# Side-chain preferences of a minibinder against 3-hydroxyanthranilate 3,4-dioxygenase

A tyrosine set in a β-strand, offering both an aromatic face and a hydroxyl group, distinguishes the site considered here on 3-hydroxyanthranilate 3,4-dioxygenase from Actinomycetes. A 66-residue minibinder was varied against this target, and each design was compared with the best one so far, termed the reference. All structures and outcomes were computed predictions, and none was tested experimentally.

Target sequence: MLHAFKAAQEIGNYEEVPVLPAKVDPQLFMSRNTVPQPFYLICEKDTVVVQMAGTAEMYLKDSSVNRFAMDVGDHVYVPAGTPHRIVPSEESVQLRYKARTAGLEGIAWYCPGCDRELHRCEWDTSETISQDVYFDGCLAFNDDETLRRCSGCGAQHPRIDMEPFAAWKPLAEQLRAELQTQ

Starting binder: MEYRLEYTDPDGNEHTVTLDPPPEYDDDEYAIFLAAIFLLRKYGFQKIRGKVIDDDDNVIFRIRIK

This is the structural model for those sequences.
Amino acid sequence: MLHAFKAAQEIGNYEEVPVLPAKVDPQLFMSRNTVPQPFYLICEKDTVVVQMAGTAEMYLKDSSVNRFAMDVGDHVYVPAGTPHRIVPSEESVQLRYKARTAGLEGIAWYCPGCDRELHRCEWDTSETISQDVYFDGCLAFNDDETLRRCSGCGAQHPRIDMEPFAAWKPLAEQLRAELQTQ
Amino acid sequence: MEYRLEYTDPDGNEHTVTLDPPPEYDDDEYAIFLAAIFLLRKYGFQKIRGKVIDDDDNVIFRIRIK
Repeated sequence: MLHAFKAAQEIGNYEEVPVLPAKVDPQLFMSRNTVPQPFYLICEKDTVVVQMAGTAEMYLKDSSVNRFAMDVGDHVYVPAGTPHRIVPSEESVQLRYKARTAGLEGIAWYCPGCDRELHRCEWDTSETISQDVYFDGCLAFNDDETLRRCSGCGAQHPRIDMEPFAAWKPLAEQLRAELQTQ
Repeated sequence: MEYRLEYTDPDGNEHTVTLDPPPEYDDDEYAIFLAAIFLLRKYGFQKIRGKVIDDDDNVIFRIRIK
């Protein structure tokens, strides 16, 4: 039996750890978030983000509604292809409903001055563990200042503090190992 | 344990749905999952407000689809 609150105690920032048996559709993914998401997430599929503990806001790109408050019990629909970013106001637990079938995902960054998309990393979840891309994508964005400089208005996106996300690589290694034993 | 979902549909009509988690997942969290899945499957992403209620008439969770 999976107990979401017990699992949440062991889960960190934007880890998106699956918490249901693999055959269940839709799947649920859990994160315990204490810092803002360091990118906008893009899912090829519709997704629903649920606030289970604490409070947060969600910011959206390419949407007429660009902001949702997230209080306990809120189920926020995010349409396929919509870039979204979570900003907790306190320690928060979120669940994400997403179709069981693998698909395309992406992470993206936007200009702080004019909101132009600066950079995007995309992958297929059938081939790649997402937490690897979260980490490596943030590192690549940090290491190349030309990615962080807006070609439209010249504003510079700040570097991402990677310390809160250090667990993504060990988690990706654990998840990869679990897939190989199945 | 028998849970129920009480909700108001988009037309303003009230409904009660019995939720019966399987024995291996007979807890509040799975009942909340069943309630959310029921609403999402039946009404899609329409705005719904609901309550998940346990066997002792305690409201264990309030759902707001928005």

## 1. Phe33Tyr + Phe45Tyr

The predicted effect of Phe33Tyr + Phe45Tyr on affinity was highly beneficial. The starting binder could not be placed reliably. Now Tyr33, in its first helix, lay against target Leu20, Val24, Pro26, Leu28 and Tyr97 and hydrogen-bonded to the Pro26 backbone, while Tyr45, in a loop, met target Val48 and Tyr77. The added hydroxyls may have suited partly polar surroundings, although neither substitution could be credited alone. This design became the reference.

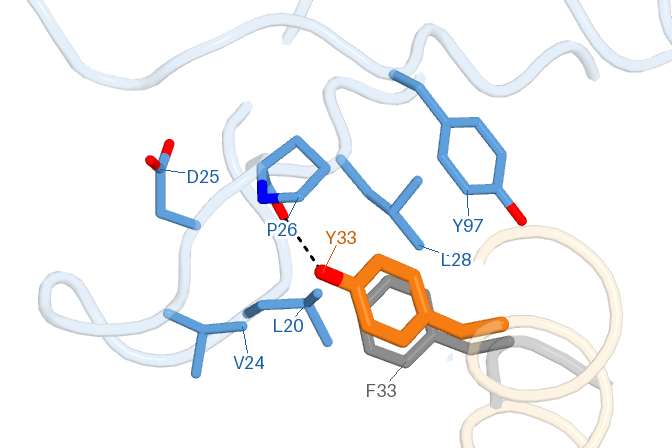
Phe33Tyr, with the old side chain gray, the new one orange, and target residues including Leu20, Pro26 and Tyr97 blue. Only one of the repeated predictions is pictured each time, with dashes for its possible hydrogen bonds; a bond that most other predictions lack is treated as absent in the text.

## 2. Tyr45His

With Tyr45His, the binder was expected to bind much as before. Histidine kept the contact with target Tyr77 but lost Val48, suggesting that a smaller, more polar ring sufficed in this loop. Tyr45 was retained.

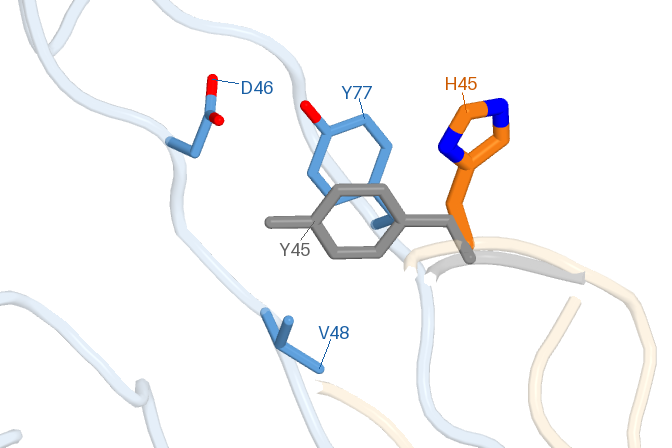
Tyr45His beside target Asp46, Val48 and Tyr77.

## 3. Ala36Pro

Applied to the reference, Ala36Pro favored predicted binding. Alanine had touched target Tyr97, whereas proline also reached His75. Binder Glu29 meanwhile parted from target Ala4, and binder Phe61 from target Val72. Proline often strains a helix, but its compact ring apparently fitted well here, and it was carried forward.

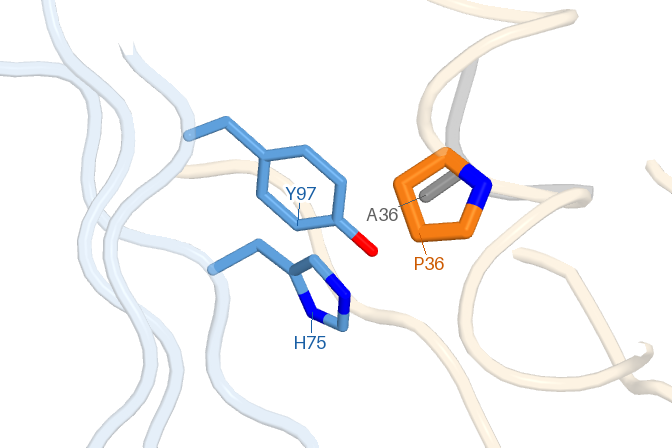
Ala36Pro with target His75 and Tyr97.

## 4. Tyr33Leu

As modelled, Tyr33Leu rendered the binder far less adherent to the target. Tyrosine had spanned target Val19, Leu20, Leu28 and Leu95. Leucine packed only against Leu28, although the backbone hydrogen bond to target Tyr97 survived. The smaller side chain probably covered too little of this hydrophobic patch, and new contacts from binder Glu29 to target His3 and Ala4 did not compensate.

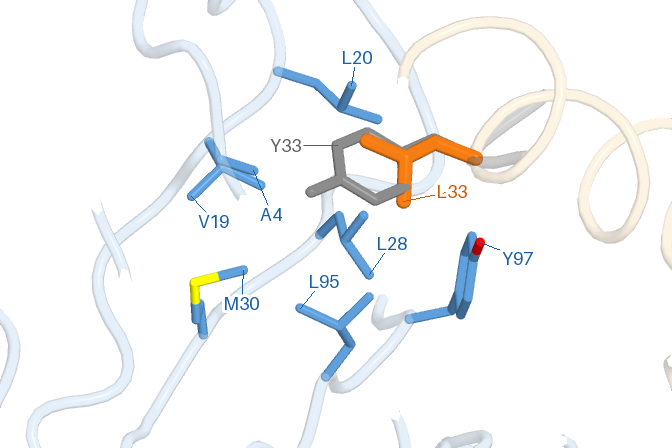
Tyr33Leu among target Val19, Leu20, Leu28, Leu95 and Tyr97.

## 5. Leu40Phe

The computed effect of Leu40Phe on affinity was a large gain. From this helical position, leucine had reached only target Val48, while phenylalanine engaged Tyr97 too. Its broad ring plausibly bridged the aliphatic and aromatic side chains of the target's strands. This design became the reference.

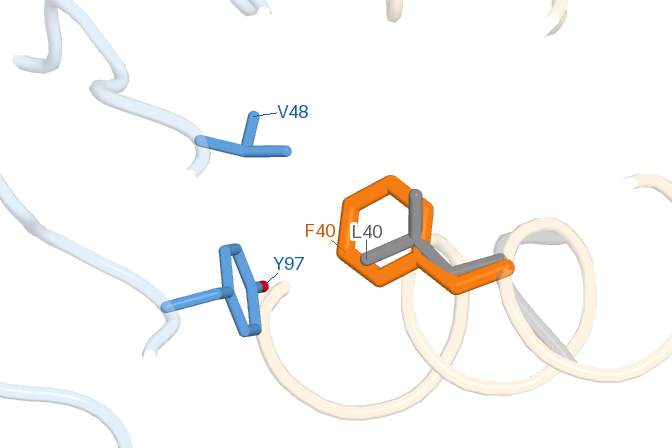
Leu40Phe with target Val48 and Tyr97.

## 6. Ile65Ser

With Ile65Ser, the binder was predicted to bind far less avidly. Ile65, in its fourth strand, had rested on target His75, and with serine no dependable binding mode emerged. A small polar residue may have both removed that packing and weakened the strand.

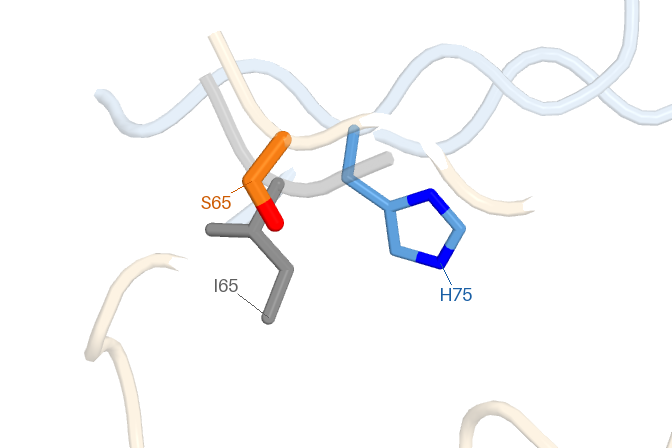
Ile65Ser beside target His75.

## 7. Ile32Tyr + Ile63Ser

Introduced into the reference, Ile32Tyr + Ile63Ser strongly disfavored modelled binding. Helical Ile32 had only grazed target Met52 and Tyr97, while Ile63, in the fourth strand, had lain against target His75. The binder's placement became uncertain. Either crowding by tyrosine or lost strand packing could have been responsible.

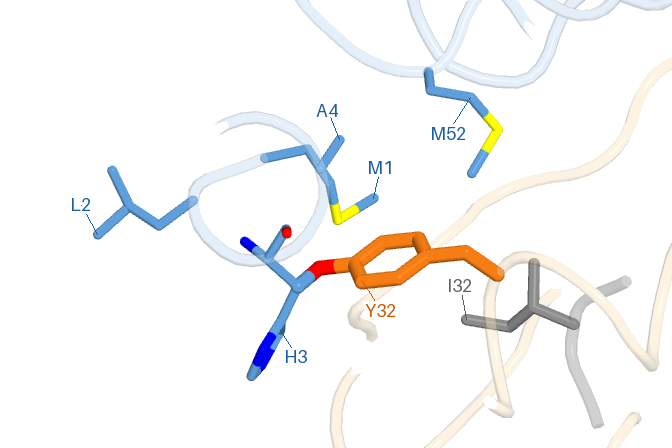
Ile32Tyr near target Met1, Leu2, His3, Ala4 and Met52.

## 8. Glu29Met + Ile32Met

Glu29Met + Ile32Met loosened the binder's predicted hold on the target. Both helical positions had been marginal to the interface. Met29 now met target Val19, and Met32 met target Met52 and Leu95, with a backbone hydrogen bond to Tyr97. However, binder Tyr33 exchanged target Val19 and Leu95 for Val24 and Pro26, and binder Phe40 lost target Tyr97. The methionines may have competed for surface better covered by the aromatic residues.

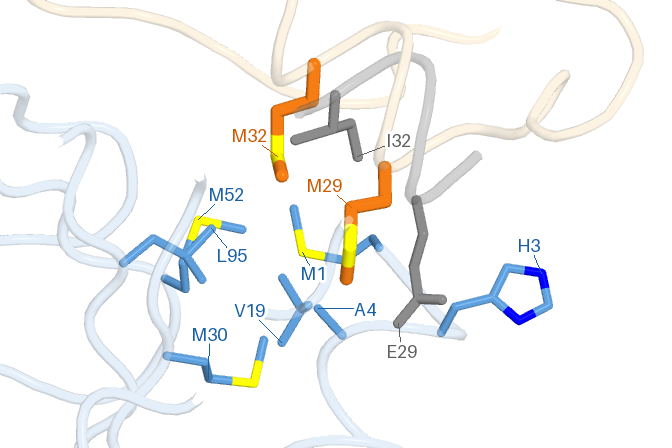
Glu29Met + Ile32Met with target residues including Val19, Met52 and Leu95.

## 9. Ile37Leu + Phe61Tyr

The expected effect of Ile37Leu + Phe61Tyr on affinity was detrimental. Helical Leu37 preserved the contacts with target Pro26 and Tyr97, and Tyr61, in the fourth strand, added target His75 to Met52 and Gly73. Binder Tyr33 lost target Val19, while binder Glu29 gained target Phe5. These modest changes did not clearly explain the decline.

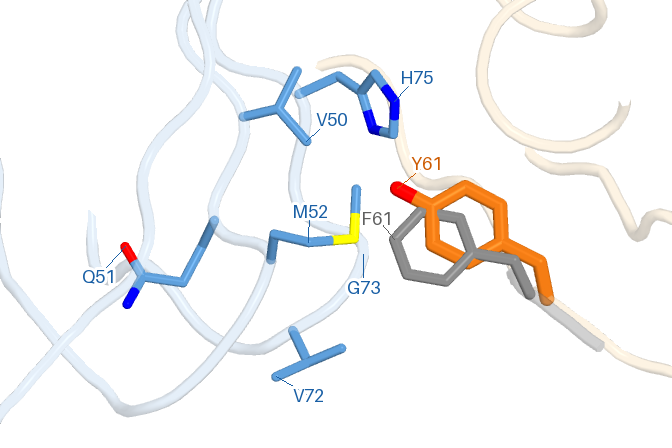
Phe61Tyr near target Met52, Gly73 and His75.

## 10. Ile37Trp

With Ile37Trp, much weaker binding was predicted. Tryptophan kept target Pro26 but lost Tyr97. Binder Arg41 also lost its hydrogen bond to the target Asp25 backbone, and binder Tyr33 left target Val19. The bulky indole probably disturbed the seating of the helix, outweighing new contacts elsewhere with target Phe5 and His75.

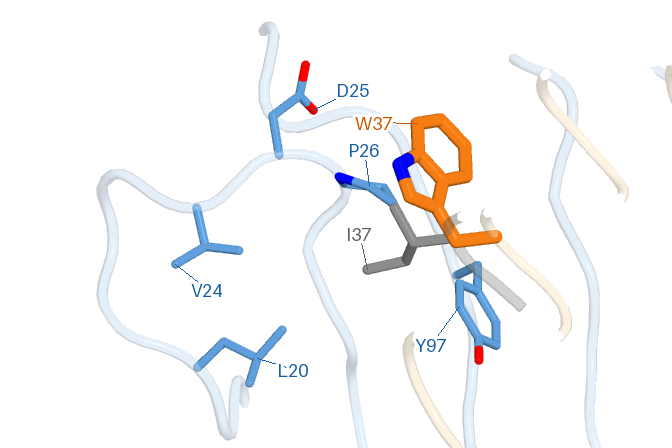
Ile37Trp near target Asp25, Pro26 and Tyr97.

## 11. Phe40Val

Applied to the reference, Phe40Val disfavored computed binding. Valine made no persistent contact, presumably being too short to reach target Val48 and Tyr97 as the ring had. Further along the helix, binder Tyr33 traded target Val19 and Leu95 for Val24, Pro26 and Tyr97, and binder Tyr30 lost target Leu20.

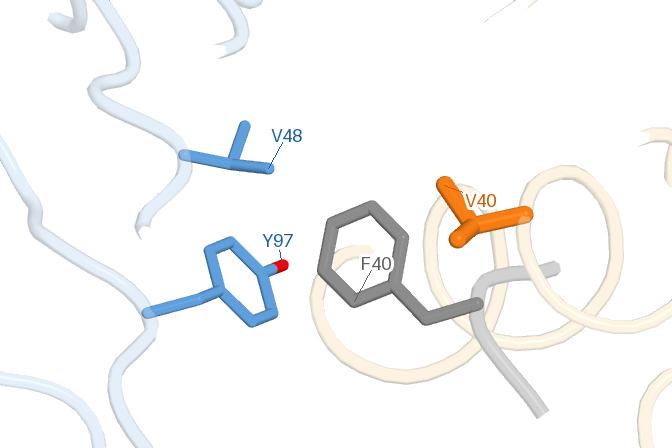
Phe40Val with target Val48 and Tyr97.

## 12. Pro36Gly + Tyr45Phe

In the prediction, Pro36Gly + Tyr45Phe left the binder far more weakly attached. Glycine lost target His75 and merely brushed Tyr97, while Phe45 kept target Val48 and Tyr77 but lost Asp46. Binder Tyr33 again changed partners, and binder Arg41 lost its hydrogen bond to target Asp25. A gap left by proline was a plausible cause, but its effect could not be separated from that of the missing hydroxyl.

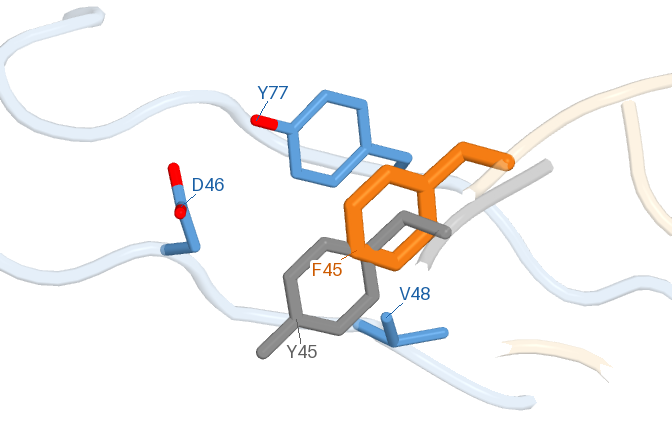
Tyr45Phe beside target Asp46, Val48 and Tyr77.

## 13. Pro36His

The predicted effect of Pro36His on affinity was severely detrimental. Proline had nestled against target His75 and Tyr97, whereas histidine yielded no reliable complex. Its larger, polar ring was probably hard to accommodate there.

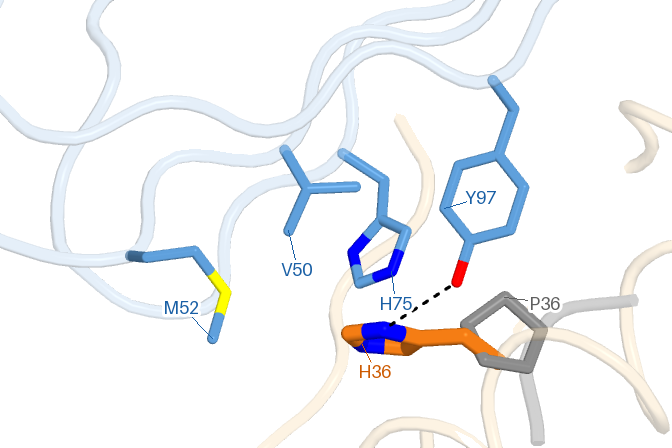
Pro36His among target Val50, Met52, His75 and Tyr97.

## 14. Glu29Gln

With Glu29Gln, the binder was expected to bind about as well as before. Glutamate had skimmed target Leu2 and Ala7, and glutamine touched target Met52 just as lightly. The charge seemed to matter little at this peripheral position, and Glu29 was retained.

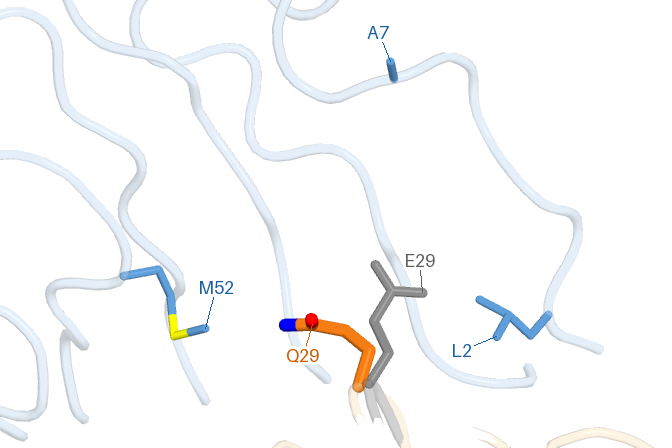
Glu29Gln with target Leu2, Ala7 and Met52.

## 15. Pro36Gly + Leu39His

Introduced into the reference, Pro36Gly + Leu39His strongly disfavored predicted binding. The binder could no longer be positioned with confidence. Glycine removed the ring that had met target His75 and Tyr97. Leu39 had made no lasting target contact, so histidine there may instead have disturbed the binder's fold. Their separate contributions remained unresolved.

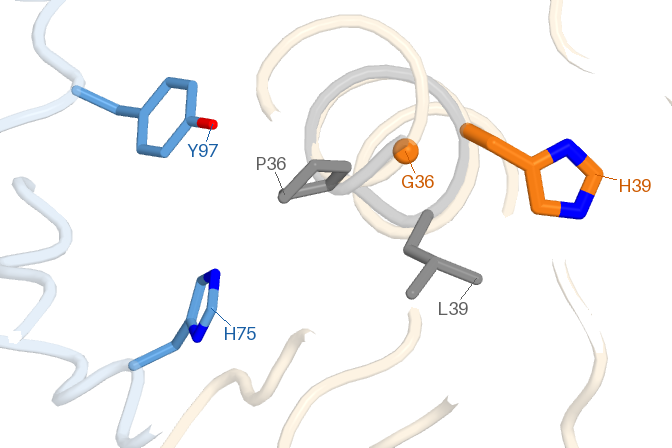
Pro36Gly + Leu39His laid onto the reference pose, with target His75 and Tyr97.

## 16. Phe40Met

As modelled, Phe40Met rendered the binder less adherent. Methionine still reached target Val48 and Tyr97, so the contacts alone did not explain the loss. A flexible chain may have packed less effectively than a flat, rigid ring.

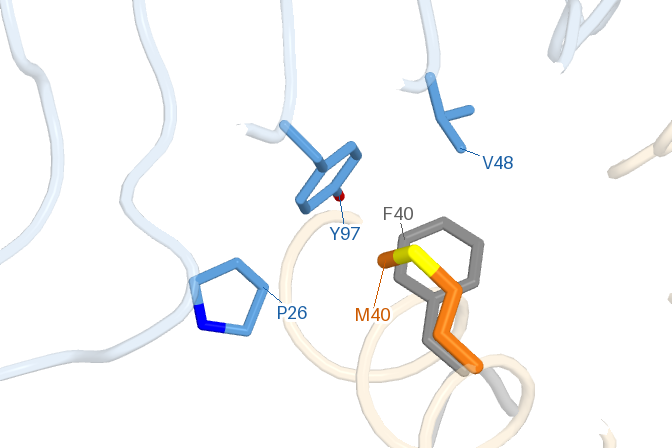
Phe40Met with target Pro26, Val48 and Tyr97.

## 17. Pro36Ile

The computed effect of Pro36Ile on affinity was a large loss. The binder shifted, and isoleucine met target Leu28 and Met52 instead of His75 and Tyr97. Although the helix found new contacts, binder Tyr33 lost its hydrogen bond to target Tyr97, and binder Ile37 and Arg64 ceased packing against target Pro26 and Asp74, respectively. The branched side chain was apparently too bulky for the original arrangement.

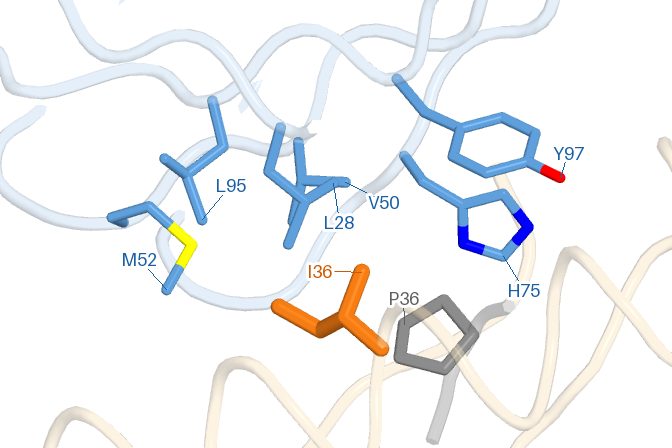
Pro36Ile among target Leu28, Met52, His75 and Tyr97.

## The resulting interface

The best design was the fifth, carrying Phe33Tyr + Ala36Pro + Leu40Phe + Phe45Tyr. It was predicted to bind far better than the starting binder, through a confidently modelled interface.

Final binder: MEYRLEYTDPDGNEHTVTLDPPPEYDDDEYAIYLAPIFLFRKYGYQKIRGKVIDDDDNVIFRIRIK

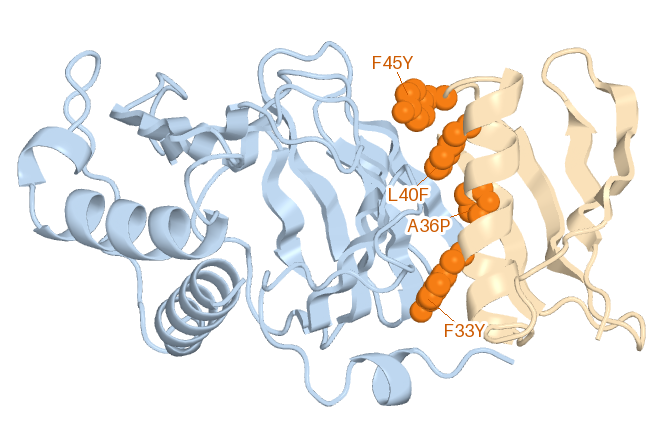
The final complex, with the target pale blue, the binder pale orange and the substituted side chains as orange spheres.

The predictions favored a binder helix fitted closely around target Tyr97. Position 33 preferred tyrosine, spread over the patch around target Leu28, and position 40 preferred phenylalanine, spanning target Val48 and Tyr97. Between them, compact proline suited position 36 and isoleucine position 37. In the following loop, either tyrosine or histidine at position 45 served against target Tyr77.

The binder's fourth strand carried the other part of the interface. Its Arg64 and Lys66 paired with the target backbone along Gly73, His75 and Tyr77 and formed salt bridges with target Asp74, although neither was varied. Hydrophobic Phe61, Ile63 and Ile65 supplied the strand's packing, with only Ile65 tested in isolation.

The predictions disfavored bulky residues at binder positions 36 and 37, the aliphatic alternatives tried at 33 and 40, and serine at 65. Glycine at 36 and serine at 63 also fared poorly, though only in paired substitutions. Additional contacts from peripheral positions 29 and 32 brought no predicted benefit.